# Mutating a minibinder against a PTS sugar transporter subunit IIA

The starting design was an 85-residue helical minibinder, modelled against PTS sugar transporter subunit IIA from a Spirochaetaceae bacterium.

Target sequence: MTDQTLQFGDLVNEDLVLDHLVARDRSDALQKTATILVEKGYCRETFPDAILDRERIHPSGLPMSGHKIAIPHADADHVVTSTILFARLEEPVEWRSMGSIDDRLSVRLVSMFALKEKTLIGDMLETLITVYQHDEILDALIEAEDSEAMFTILKQAVQDYGVRR

Starting design: VSFSEFRRGLEAALERAGLSPADAKAVYDKQLWIFVRLVDRAAHLEEVGASEEEQREVDRQMDREFERAMRAVRRARRERRRRLA

Co-folded model of the target and the binder:
Amino acid sequence: MTDQTLQFGDLVNEDLVLDHLVARDRSDALQKTATILVEKGYCRETFPDAILDRERIHPSGLPMSGHKIAIPHADADHVVTSTILFARLEEPVEWRSMGSIDDRLSVRLVSMFALKEKTLIGDMLETLITVYQHDEILDALIEAEDSEAMFTILKQAVQDYGVRR
Amino acid sequence: VSFSEFRRGLEAALERAGLSPADAKAVYDKQLWIFVRLVDRAAHLEEVGASEEEQREVDRQMDREFERAMRAVRRARRERRRRLA
């Protein structure tokens, strides 16, 4: 009998919701957020380089109809404990679109995920994209007063739309 | 097809279909996440140096998904016309 009731809502942690990320550019944003995951023990020290390398070749920007978002992630080999980090950028940062490296996006929200099981990456992508296709959720995240407000919105949304097998 | 071609084709088809904004968004949203999942898988296969056959199979899946997306738009258009008749 297998226990595979990992609920993605359980991966939303208040101390990994950043309401005010200042970054010079995409690489700076990724380095800062990935380093937090290493410092808190979620990811191996190889994770920041893996994120940066993947983003250069396979960018993670999503051209949502409203606010643009990024969903950076790297191979499960770099992960110790599954989690999601959410960051609202203080100023928009230029990203490139997933599947279209020449397409430039002005990103305000970063959703970095780290998953120990590579078979869950597709389900996590579906969950995050489903959440972010709700314009009212994106608007609320941009307008949220602080990280606690963002966390409340994100926890509920991921619980409501989380894909499980 | 590429992600850009998929997106532009789907957007153009939805503009021509004359669906309500809510119906158009529902079709777009569903087809977009399916295709993004395939794009990410294709990226993974390239990163690990998967065989040419595995990579071609994902490419074929992306082509099939584009065709399915076009069919989904046409189905939604037919259902709207029936409701208005």

The binder's second helix made most of the contacts. Its W33 and V36 lay against a patch formed by the target's L62, M98, E126 and I129, while its D40 and E47 formed salt bridges with target R54. From the first helix, F3 and S4 reached the target loop running from M98 to S100.

All structures and outcomes here come from computer prediction, not from experiments. Each mutant was compared with the template, meaning the best design up to that point.

## F35W + D40E

The F35W + D40E mutant was predicted to bind far better and became the template. F35 had made no steady contact, whereas the larger tryptophan reached the target's P63, M98 and G99. E40 kept the salt bridge to target R54 and the contact with L125, though the hydrogen bond to H73 was absent in this model. Binder R37 lost its salt bridges. Added burial at position 35 may have helped, but neither mutation was tested alone.

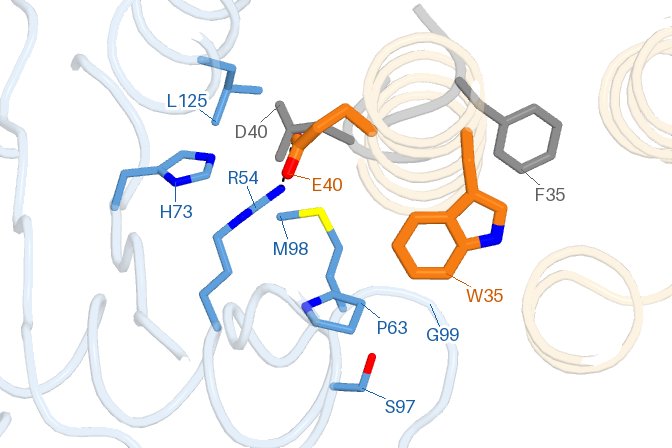
D40E and F35W near target R54, P63, M98 and L125, with old side chains in gray, new ones in orange and target residues in blue. Only one of the repeated predictions is pictured each time, with dashes for its possible hydrogen bonds; the discussion ignores those that don't recur across predictions.

## D29S

D29S reduced predicted binding. Serine touched target Q133 and hydrogen-bonded to it through the backbone, just as aspartate had. Binder Y28 lost contact with target S65, but little at the mutated position explained the decline.

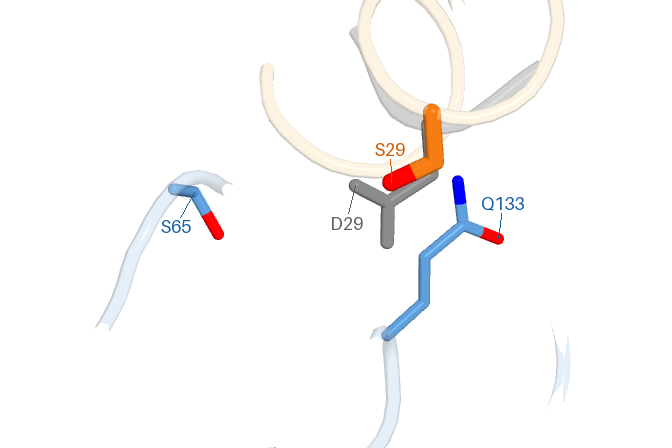
D29S beside target S65 and Q133.

## L32K + W35F

With L32K + W35F, predicted binding was far worse, and the model could no longer place the binder reliably. In the template, L32 had rested against target P63 and M64, next to W35. Putting a charge into this nonpolar area while shrinking the aromatic ring was plausibly costly, though the two effects could not be separated.

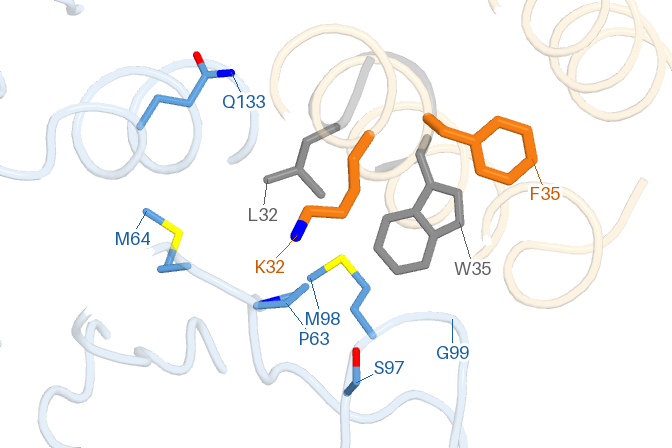
L32K and W35F with target P63, M64, M98 and G99.

## Y28R

Y28R left predicted binding about the same, so the template stayed. Tyrosine had hydrogen-bonded to the backbone of target P63 and touched S65, while arginine found no lasting partner. A salt bridge from binder K25 to target D135 also disappeared. These contacts seemed dispensable.

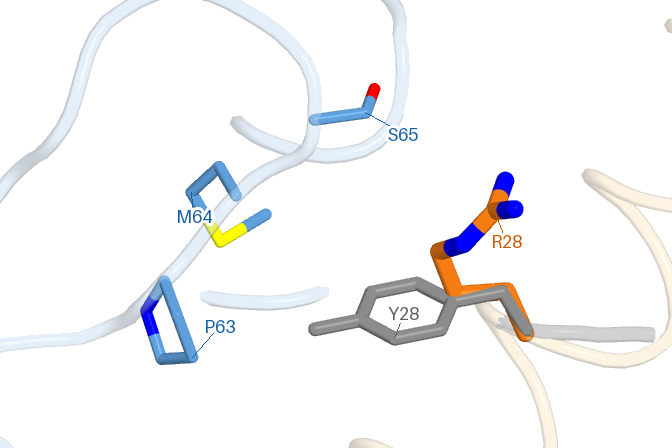
Y28R next to target P63, M64 and S65.

## E40L

The E40L mutant was predicted to bind worse. Leucine touched the target's M98, L125 and I129, but could not form glutamate's salt bridge with R54. Contacts around binder K25 and D29 also shifted. Extra hydrophobic contact apparently did not make up for removing an acid beside the target's arginine.

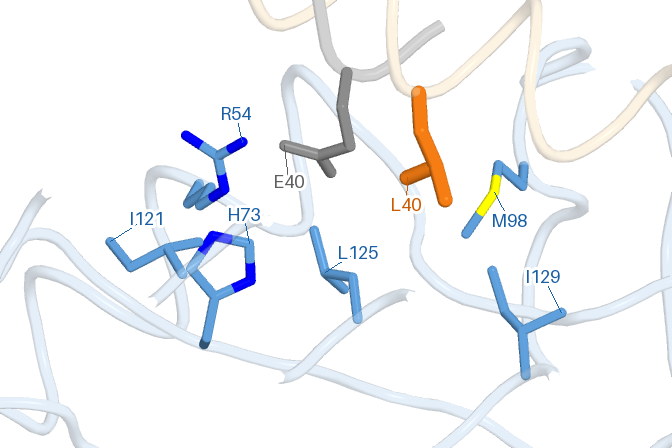
E40L among target R54, M98, L125 and I129.

## D29A

Predicted binding also fell with D29A. Like serine, alanine preserved both the backbone hydrogen bond and the contact with target Q133. The two results suggested a preference for aspartate that the contacts did not explain.

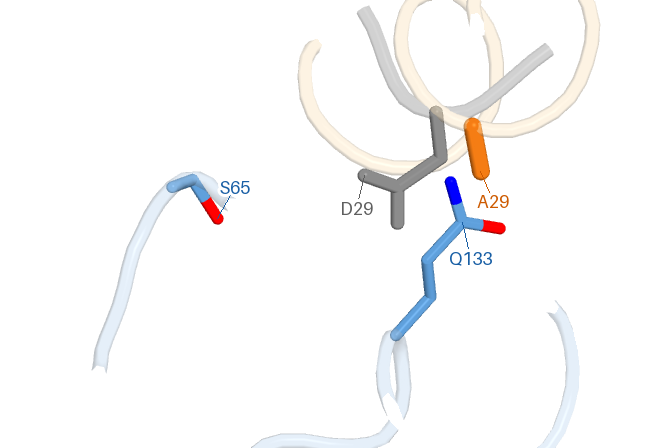
D29A with target S65 and Q133.

## F3R

F3R improved predicted binding and was carried forward. Both side chains lay against target G99, and binder S4 gained a contact with S100. The arginine made no salt bridge, so the benefit may have come from removing a rigid aromatic ring beside the loop.

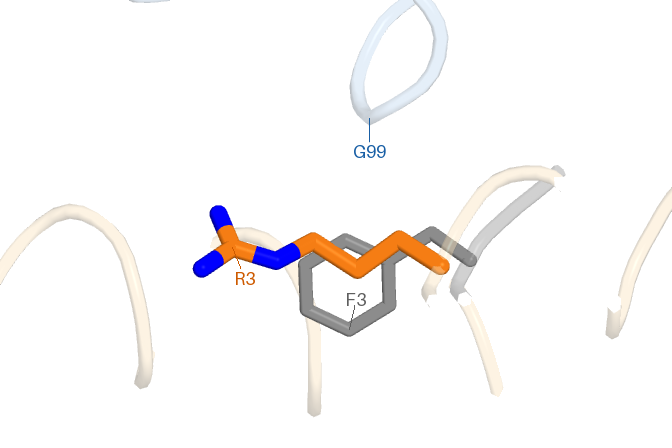
F3R beside target G99.

## E40Y + E47Q

The E40Y + E47Q mutant was predicted to bind far worse. Tyrosine still touched target L125, but lost the salt bridge to R54 and a hydrogen bond to H73 that E40 made in this template. Q47 hydrogen-bonded to target R54 and D75, in place of a salt bridge to R54 and contact with H58. Leaving R54 without either acidic partner was a likely cause, although tyrosine's bulk may also have mattered.

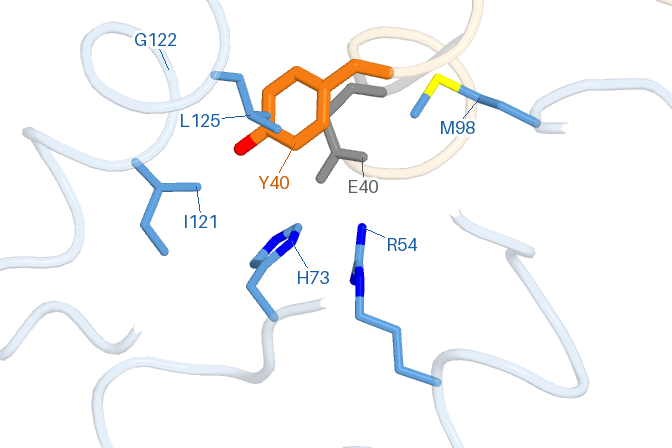
E40Y near target R54, H73 and L125.

## R3W

R3W lowered predicted binding. Arginine had touched only target G99, while tryptophan also reached P63 and S100 and hydrogen-bonded to S97. The added contacts did not account for the decline, but together with F3R the result suggested that aromatic rings suited this position poorly.

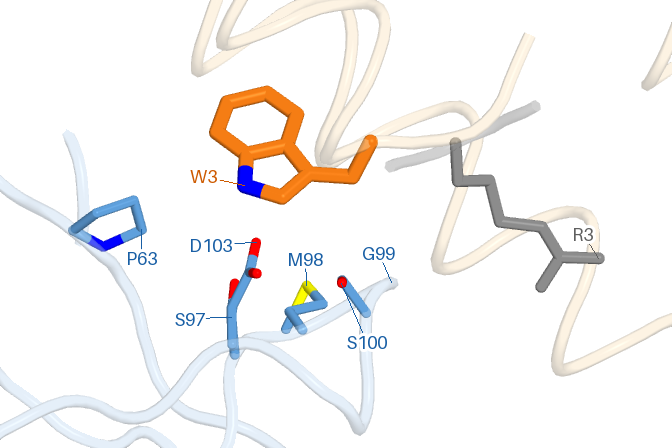
R3W with target P63, S97, G99 and S100.

## W33I

W33I was predicted to bind better and became the new template. Isoleucine kept tryptophan's contacts with target E126 and I129, and exchanged L125 for Q133. On the first helix, binder S4 gained a backbone hydrogen bond with target G99, and R7 gained hydrogen bonds to S97 and the M98 backbone. Binder Y28 and L32 lost contacts with target P63. The smaller side chain may have let the binder settle differently against the S97 to S100 loop.

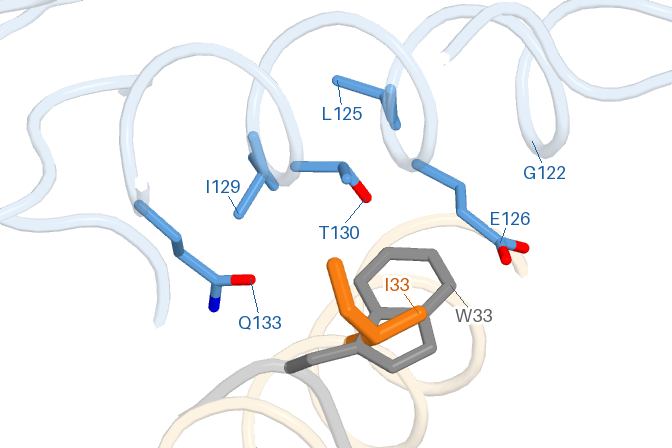
W33I facing target L125, E126, I129 and Q133.

## R3G

Predicted binding was essentially unchanged by R3G, which was not kept. Glycine only grazed target G99, where arginine had rested. That so little changed without a side chain supported the idea that the earlier gain came from removing phenylalanine.

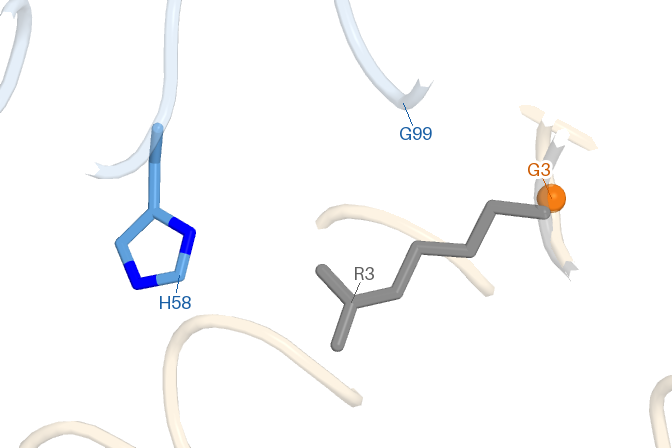
R3G with target H58 and G99.

## R3K + I33K

R3K + I33K made little difference to predicted binding, and the template stood. K3 touched target G99 as arginine had. K33 kept the contact with target E126 but lost I129 and Q133. Lysine is chemically compatible with a nearby glutamate, yet no salt bridge formed. Both positions appeared tolerant, unless the two effects cancelled.

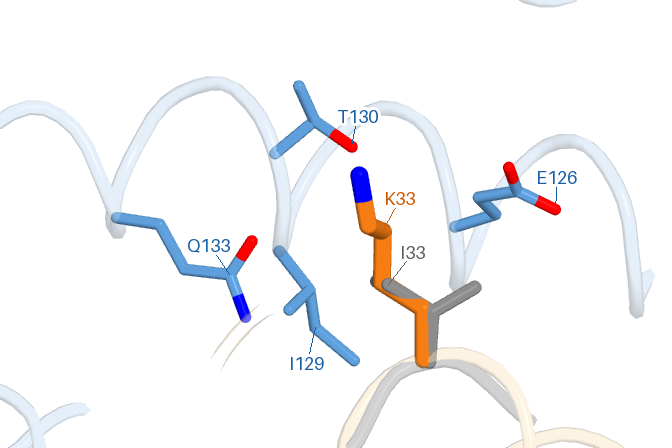
I33K near target E126, I129 and Q133.

## E46M

The E46M mutant was predicted to bind about as well as the template and was set aside. Methionine lay against target H58, which glutamate had only brushed. Closer contact at this edge of the interface seemed to add little.

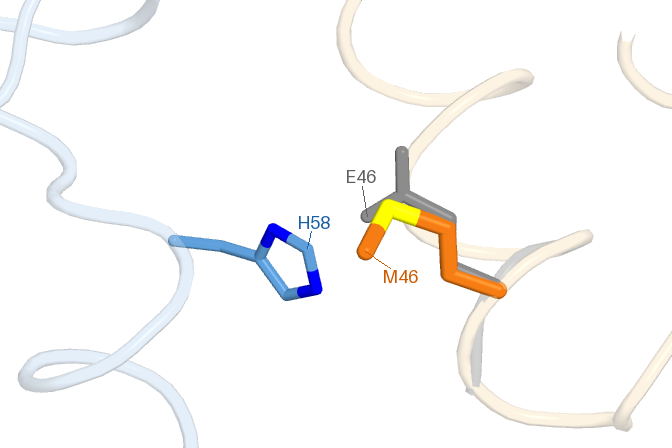
E46M beside target H58.

## E40I + E46K

E40I + E46K reduced predicted binding. Isoleucine retained target L125 but lost glutamate's salt bridge to R54, hydrogen bond to H73 and contact with I121. K46 had no steady partner, and binder E47 lost contact with target H58. The result matched the earlier losses on removing the acid at position 40, though E46K may have contributed.

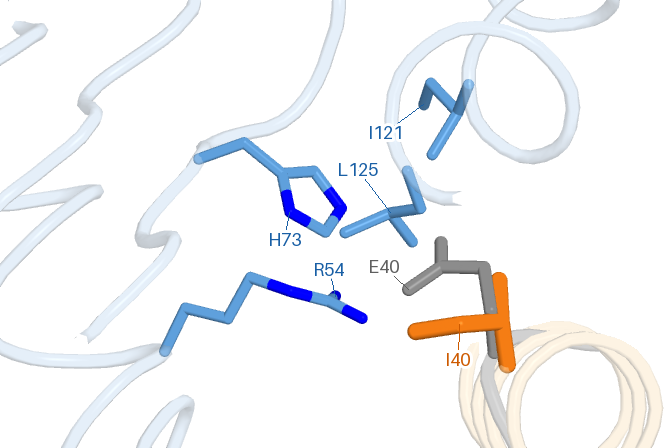
E40I with target R54, H73, I121 and L125.

## I33V

With I33V, predicted binding held roughly level, and isoleucine stayed. Valine touched target E126 but no longer reached I129 or Q133. As with lysine, those contacts looked optional, suggesting that shedding tryptophan's bulk had mattered more than isoleucine's exact fit.

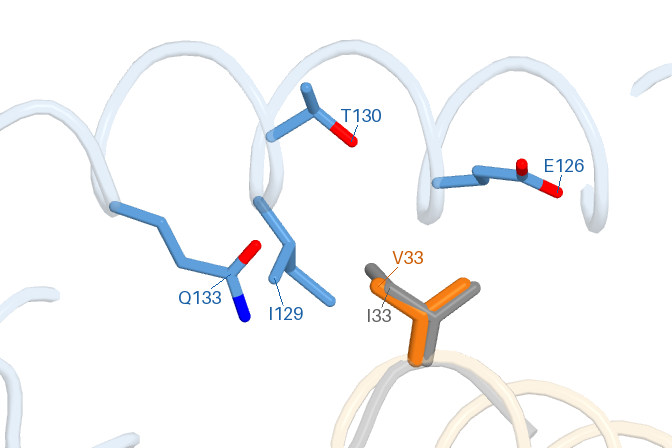
I33V opposite target E126, I129 and Q133.

## W35Y

W35Y left predicted binding about unchanged and was not adopted. Tryptophan had rested on target M98 and G99, whereas tyrosine only skimmed them and S100. Binder V39 shifted from target M98 to G99. On this template, close contact from tryptophan did not appear essential.

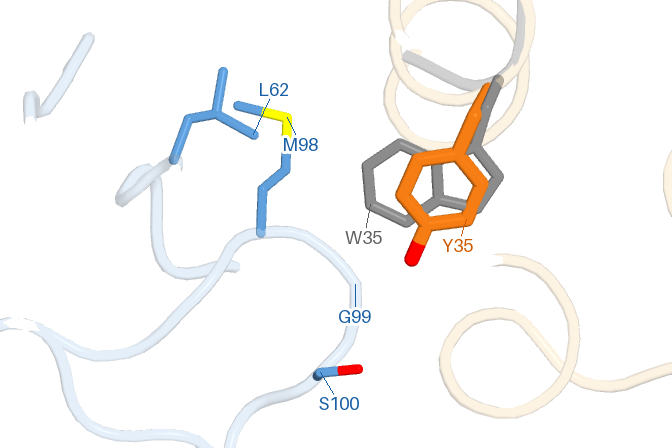
W35Y near target M98, G99 and S100.

## The final design: F3R + W33I + F35W + D40E

The best design combined F3R + W33I + F35W + D40E. It was predicted to bind far better than the starting design, with a confidently modelled interface.

Final design: VSRSEFRRGLEAALERAGLSPADAKAVYDKQLIIWVRLVERAAHLEEVGASEEEQREVDRQMDREFERAMRAVRRARRERRRRLA

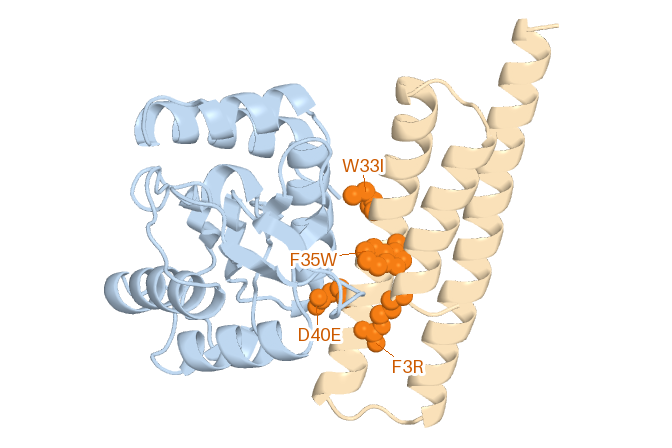
The final complex, with the target in pale blue, the binder in pale orange and side chains that differ from the start as orange spheres.

## What this target wants from a binder

The predictions favored acidic side chains facing target R54. Binder E40 had the clearest support, since every mutant that replaced it with a hydrophobic or aromatic residue fared worse, even when nonpolar contact increased. E47 also paired with R54, but was never changed alone. Aspartate was preferred over serine or alanine at binder position 29, beside target Q133.

In the middle of the modelled interface, binder V36, V39 and W35 covered the nonpolar surface around target M98, and R37 paired with target D123 and E126. Of these, only position 35 was varied, and tryptophan and tyrosine did about equally well. Lysine at binder position 32 combined with phenylalanine at 35 is a pairing to avoid.

The predictions also favored keeping large aromatic rings away from binder positions 3 and 33. Arginine or glycine served at position 3, and isoleucine or valine at 33, where the smaller isoleucine came with new hydrogen bonds from binder S4 and R7 to the target's S97 to S100 loop. The single mutations at binder positions 28 and 46 made little difference.